User: How does a nanobody grip a small helical surface where acidic side chains, which prefer water or hydrogen bonds, lie beside greasy ones? The target is the bacterial PTS system maltose and glucose-specific transporter subunit IICB, and numbering is sequential along each chain shown.

Target sequence: MPGAPGKSGYNVPAILEALGGADNIVSLDNCITRLRLSVKDMSLVNVQALKDNRAIGVVQLNQHNLQVVIGPQVQSVKDEMAGLMHTVQA

Starting nanobody: DVQLVESGGGLVQAGGSLRLSCAASGFTSMGSSMYWGRQAPGKGREWVSGISEFGVETAYASSVKGRFTISRDNAKNTLYLQMNNLKPEDTALYYCAKGPPGARPNWPPLVDAYWGQGTQVTVSS

In silico complex, binder last:
């Protein structure tokens, strides 16, 4: 079923869509508990949808950079995100 | 060279089913909502259904809800519309469209969308 939790236990498709989709993400990495992202258009980021999908918090650093606090599964979430982004990128 | 090519239309009796496909090619990214619309003879285009980039959200016009199912397969760059319990009023040229970044599935107009040429669906009574 689309939008169901994957291997990480997170609904990563929903997290990606809350970030404005794959095309909105310029860079994606992680620390120990946080996703680190650069986005093209911050207005496409839906913070409530991120929290509804188990983000602990969202920290906007500037107009294009934000961090999403996930917790100990963040590496698995990042890897799953990268895989999904690949399916829609040429 | 961006292209959306619809297929799967045809003549079907009322109560029947068809599955439409929309093959996308030439886009640098498939990351967007996609849509089905239709245009009956002598009428304007009508939004039918939309689906978000990864299928998290779907939306349907009230006239087709419960009968049509939108889906997509990003690995094949293909959008689908399963149409069940077809009625004569479903007769139309069906188009797929690709929305701009961030567009939601419950879209009103196709101003910034890429459009296909359409596939004809004709439902006889």
């Amino acid at each position: 079923m689309p939008g169901a939790p994957g291997k990480s236990g997170y609904n990563v498709p929903a997290i990606l869509e809350a970030l404005g989709g794959a095309d909105n993400i310029v860079s994606l990495d992680n620390c120990i508990t946080r996703l680190r992202l650069s986005v093209k258009d911050m207005s496409l980021v839906n913070v409530q949808a991120l929290k509804d999908n188990r983000a602990i918090g969202v920290v906007q650093l500037n107009q294009h950079n934000l961090q999403v606090v996930i917790g100990p599964q963040v590496q698995s979430v990042k890897d799953e995100m990268a895989g999904l982004m690949h399916t829609v990128q040429a | 060279d961006v292209q959306l090519v619809e297929s799967g239309g045809g003549l079907v009796q009322a109560g029947g089913s068809l599955r439409l496909s929309c093959a996308a090619s030439g886009f640098t990214s498939m990351g967007s909502s996609m849509y089905w619309g239709r245009q009956a003879p002598g009428k304007g285009r009508e939004w039918v259904s939309g689906i978000s980039e990864f299928g998290v959200e779907t939306a349907y016009a009230s006239s087709v809800k419960g009968r049509f199912t939108i889906s997509r397969d990003n690995a094949k760059n293909t959008l689908y519309l399963q149409m069940n319990n077809l009625k004569p009023e479903d007769t139309a040229l069906y188009y797929c469209a690709k929305g701009p970044p961030g567009a939601r599935p419950n879209w009103p107009p196709l101003v910034d969308a890429y459009w296909g040429q359409g596939t004809q669906v004709t439902v006889s009574s």

Advisor: It has to cover nonpolar surface without stranding polar groups. Every binding verdict here, like every structure, is computed rather than measured.

User: Is M30→L + P101→I + V111→E + D112→Y in the binder neutral for binding?

Advisor: No, it is predicted to be beneficial, and this mutant becomes the current lead. In CDR3, P101 has no steady contact, whereas I101 rests against target D23, N24 and L44. In CDR1, L30 keeps methionine's backbone hydrogen bond to target V88 but loses its packing there. Binder positions 111 and 112 make no lasting contact before or after. The added isoleucine surface plausibly helps, though no mutation is isolated.

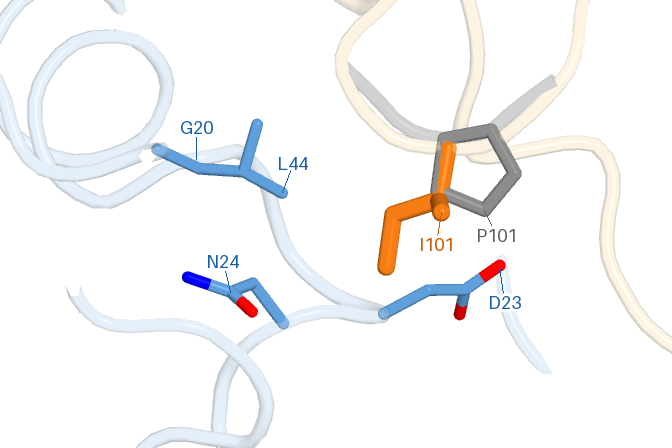
P101→I beside target D23, N24 and L44, with the old side chain gray, the new one orange and target residues blue. Here and below, any dashes link polar atoms that lie close in one sampled model; the discussion ignores those that don't recur across predictions.

User: Does E53→M + F54→W compromise recognition of the target?

Advisor: Yes, predicted recognition suffers badly. In the current lead's CDR2, E53 hydrogen-bonds to the backbone of target A22, and F54 nestles among target P13, L16, E17, L84 and V88. The mutant cannot be placed reliably. Methionine lacks glutamate's polar tip, and tryptophan may be too large.

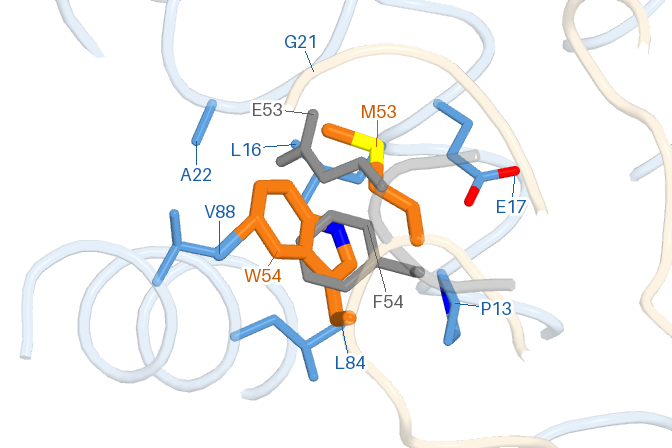
E53→M + F54→W with target P13, L16, E17, A22, L84 and V88.

User: Could you say whether L30→A is favourable for binding?

Advisor: It is predicted to be strongly unfavourable. The backbone bond to target V88 gives way to a glancing contact, and binder E53 also loses its packing on V88. Alanine has the same backbone groups, so leucine's side chain probably helps position the loop.

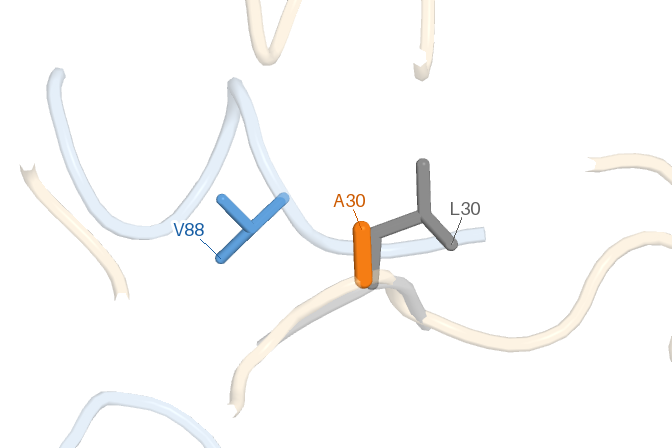
L30→A beside target V88.

User: Is T28→L + S52→D + E53→D + G55→I a neutral change?

Advisor: No, it is computed to be very detrimental, with no dependable bound arrangement. In the current lead, T28 shares a backbone bond with target A90, while S52 hydrogen-bonds to target E17 and G55 grazes it. Aspartate at 52 could repel E17, and at 53 could fall short of target A22.

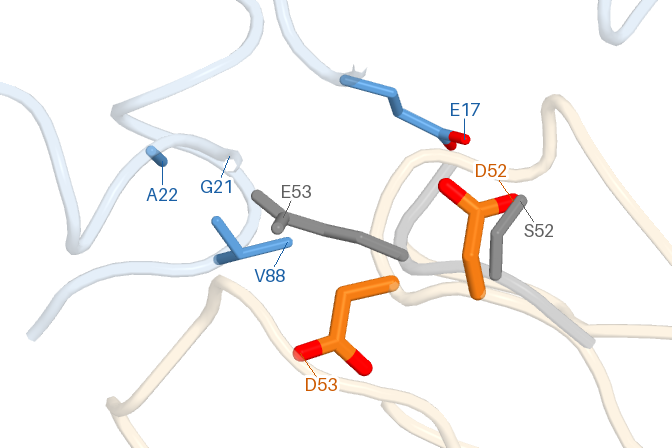
S52→D + E53→D overlaid on the earlier pose, with target E17, G21, A22 and V88.

User: Does S29→G + L30→I + S52→G + R104→Y compromise recognition?

Advisor: Yes, severely in the prediction, which finds no convincing placement. The glycines remove hydroxyls from binder S29, which bonds to target D23 and the V88 backbone, and from binder S52, the partner of target E17. Those losses are likelier culprits than replacing binder R104, which has no steady contact.

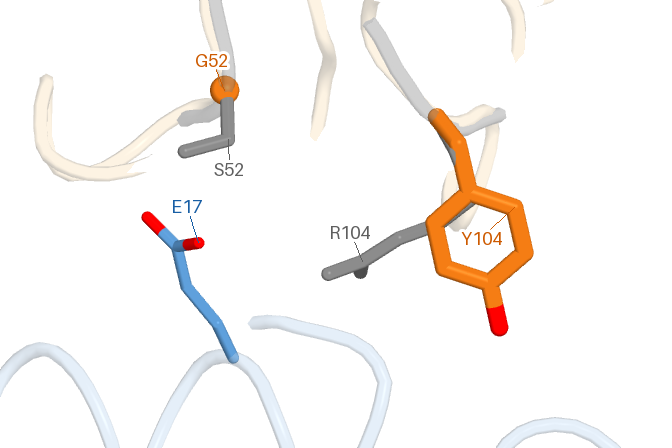
S52→G + R104→Y overlaid on the earlier pose, with target E17.

User: Would T28→L + S29→G + S52→R + G55→K favour binding?

Advisor: No, expected binding is far worse. Positive charges near target E17 look attractive, but the mutant gives up both hydrogen-bonding serines and has no reliable pose. The long side chains may not fit where serine and glycine do.

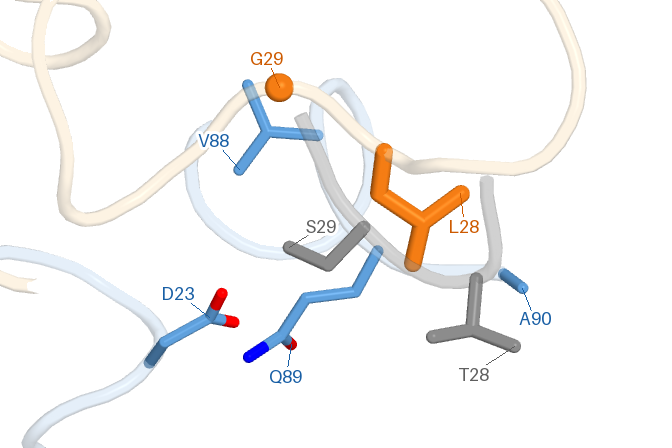
T28→L + S29→G overlaid on the earlier pose, with target D23, V88, Q89 and A90.

User: Is E57→S neutral as far as binding goes?

Advisor: No, it is predicted to be beneficial and joins the current lead. This CDR2 position only brushes target E17 with either side chain, so contacts don't explain the gain. Removing a negative charge near E17 may ease repulsion.

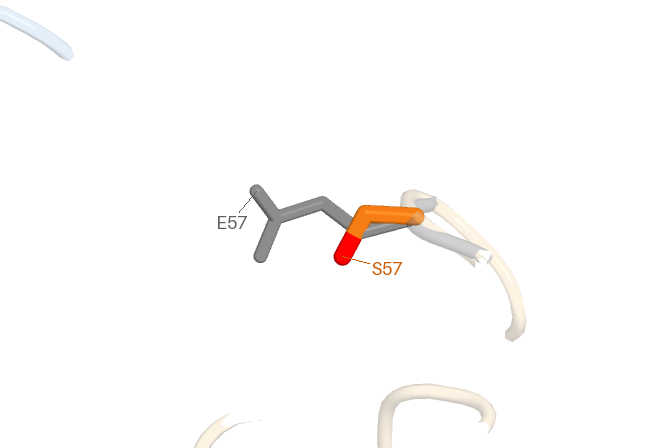
E57→S, with no target residue close enough to draw.

User: Does S29→H + L30→Y + G31→K + E53→Y impair recognition?

Advisor: Yes, modelled recognition falls sharply, and no trustworthy pose emerges. The original binder residues supply hydrogen bonds to target A22, D23 and V88, with G31 just skimming the surface. Enlarging all four may crowd that network.

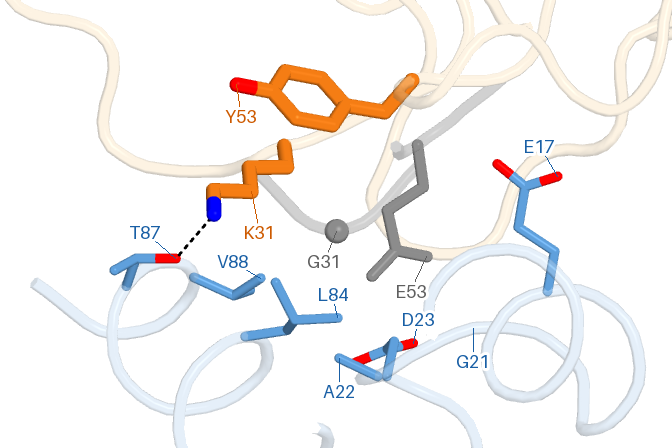
G31→K + E53→Y with target G21, A22, D23 and V88.

User: Is G31→Y on its own a favourable change?

Advisor: No, it is predicted to be highly unfavourable. Unlike glycine, tyrosine presses against target A22, D23, V88 and Q89 and bonds to the M85 and Q89 backbones. However, binder T28, S29 and L30 lose their hydrogen bonds to the target backbone at A90 and V88. The ring seems to gain its contacts by displacing CDR1.

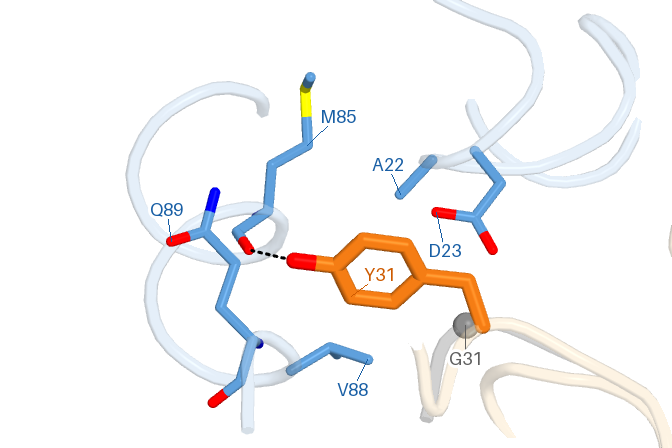
G31→Y with target A22, D23, M85, V88 and Q89.

User: Is F27→I neutral for binding?

Advisor: No, it is computed to be very detrimental. Binder F27 only grazes target A90, and isoleucine makes no steady contact. Yet binder T28 loses its bond to target A90, and binder S29 its bond to target D23, suggesting that the phenyl ring supports CDR1's shape.

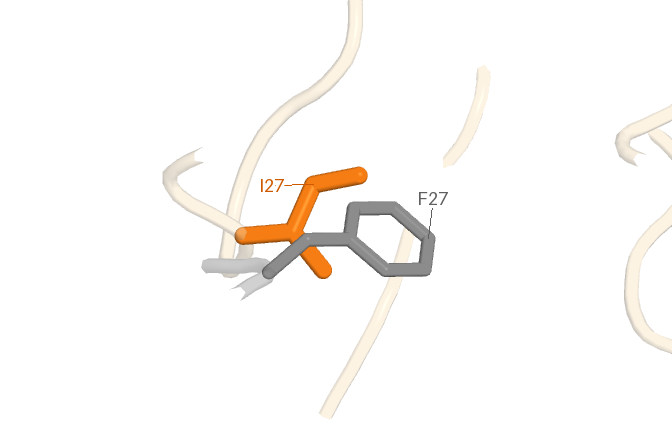
F27→I, with no target residue near enough to show.

User: Does T28→I + E53→Q + N106→D + A113→D compromise recognition?

Advisor: Yes, predicted recognition is much poorer. Binder Q53 still bonds to target A22, and neither new CDR3 aspartate engages the target. However, the backbone bonds from binder positions 28 and 30 to target A90 and V88 disappear. A shifted CDR1 may be responsible, though which mutation shifts it is unclear.

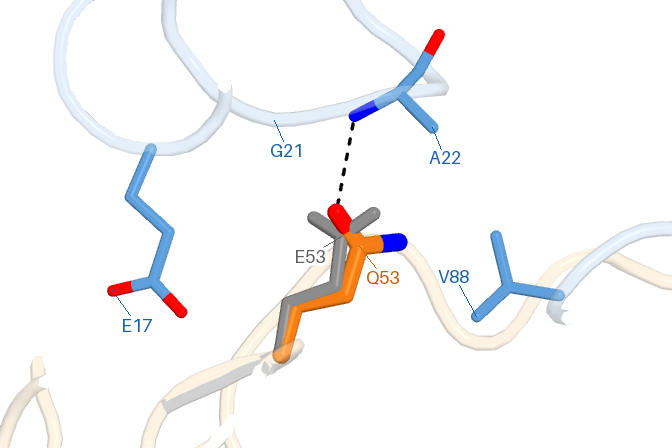
E53→Q with target E17, G21, A22 and V88.

User: Could you say whether T28→W + F54→I + V56→W + G102→I favours binding?

Advisor: It is strongly unfavourable in the prediction, leaving the pose uncertain. In the current lead, V56 lies against target P13, A14 and E17, next to the patch that binder F54 covers. Shrinking one side chain and enlarging the other may spoil the fit, even though both remain hydrophobic.

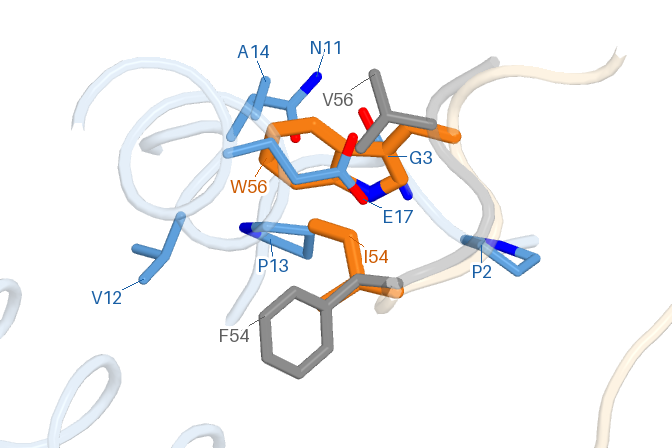
F54→I + V56→W overlaid on the earlier pose, with target P13, A14 and E17.

User: Is L30→V + E53→M a neutral change?

Advisor: No, it is predicted to be very detrimental, with no credible placement. Methionine cannot reproduce the hydrogen bond from binder E53 to target A22. Valine, branched close to the backbone, might also disturb the bond from binder position 30 to target V88.

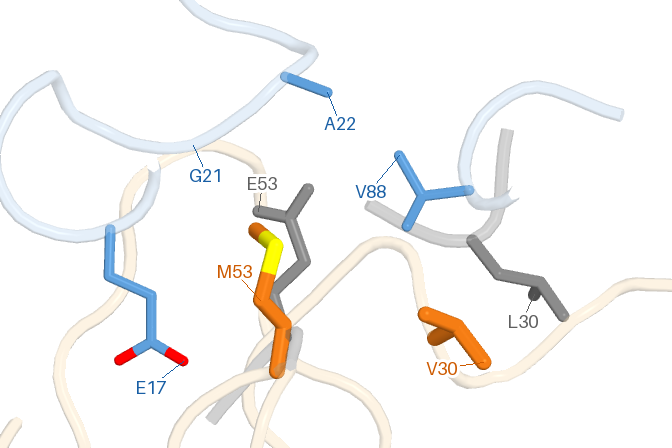
L30→V + E53→M with target E17, G21, A22 and V88.

User: Does T28→K + A113→D compromise recognition?

Advisor: No, predicted recognition improves, and both mutations enter the current lead. Binder K28 gives up the backbone bond to target A90 and only brushes V88 and Q89, while binder position 113 still has no steady contact. The contacts don't explain the gain, but the A90 bond appears dispensable.

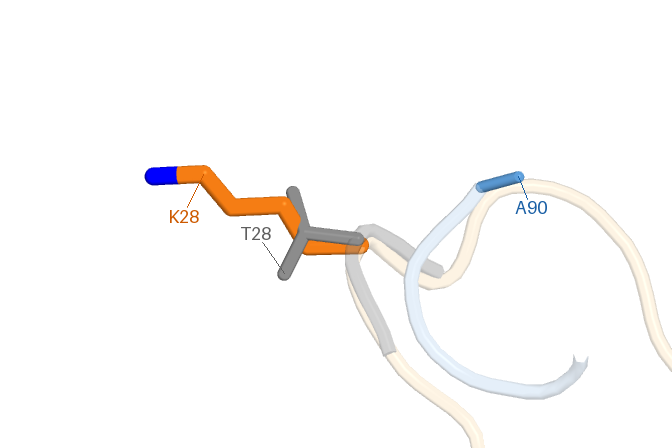
T28→K beside target A90.

User: Would K28→E + S52→R be favourable for binding?

Advisor: No, expected binding is far worse, even though binder E28 restores the bond to target A90. Binder R52 lies against target E17 and bonds to its backbone, replacing serine's bond to the side chain. That exchange may be costly, as may the charge reversal at 28.

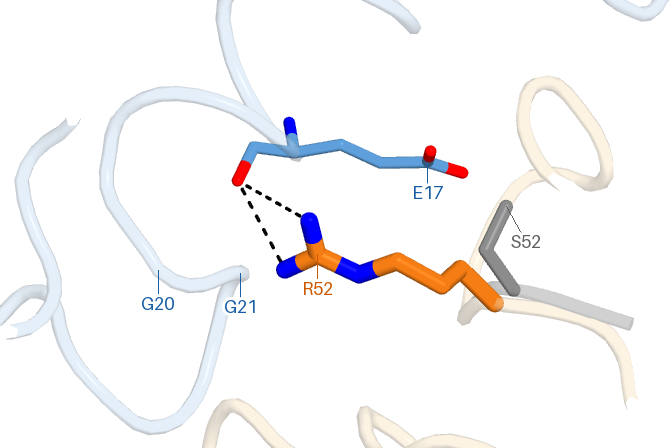
S52→R with target E17, G20 and G21.

User: Is I101→N + G102→S neutral for binding?

Advisor: No, it is computed to be highly detrimental. Binder position 101 loses its packing against target D23, N24 and L44, and position 102 its light touch on target G20 and L44. The bond from binder S29 to target D23 also goes. This supports a role for the nonpolar isoleucine, although losing glycine's flexibility could contribute.

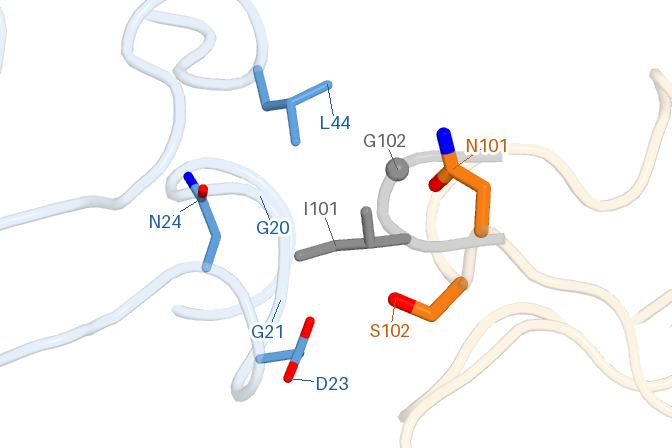
I101→N + G102→S with target G20, D23, N24 and L44.

User: Which design is best overall?

Advisor: The one carrying T28→K + M30→L + E57→S + P101→I + V111→E + D112→Y + A113→D. It is predicted to bind far better than the starting nanobody, with a confidently modelled interface.

Final sequence: DVQLVESGGGLVQAGGSLRLSCAASGFKSLGSSMYWGRQAPGKGREWVSGISEFGVSTAYASSVKGRFTISRDNAKNTLYLQMNNLKPEDTALYYCAKGPIGARPNWPPLEYDYWGQGTQVTVSS

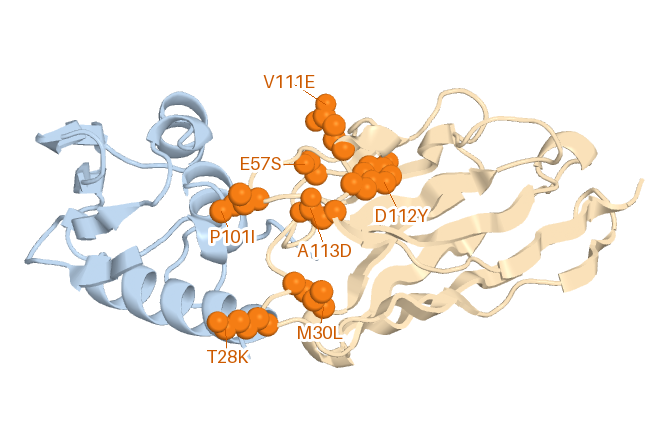
The final complex, with the target pale blue, the binder pale orange and side chains that differ from the start as orange spheres.

User: What does this target want from a binder?

Advisor: The predictions favour closely fitted nonpolar side chains: binder F54 against target P13, L16, L84 and V88, binder V56 against target P13 and A14, and binder I101 against target D23, N24 and L44. They favour small hydroxyls at binder positions 29 and 52 to meet target D23 and E17, and at 53 a polar side chain long enough to reach the backbone of target A22. At binder position 57, serine does better than glutamate.

In CDR1, they favour keeping F27, L30 and G31, apparently to hold the loop against target D23 and V88. The things to avoid are bulk at binder position 31, acidic groups near target E17, and new contacts that come at the cost of the hydrogen bonds to the backbone of target V88.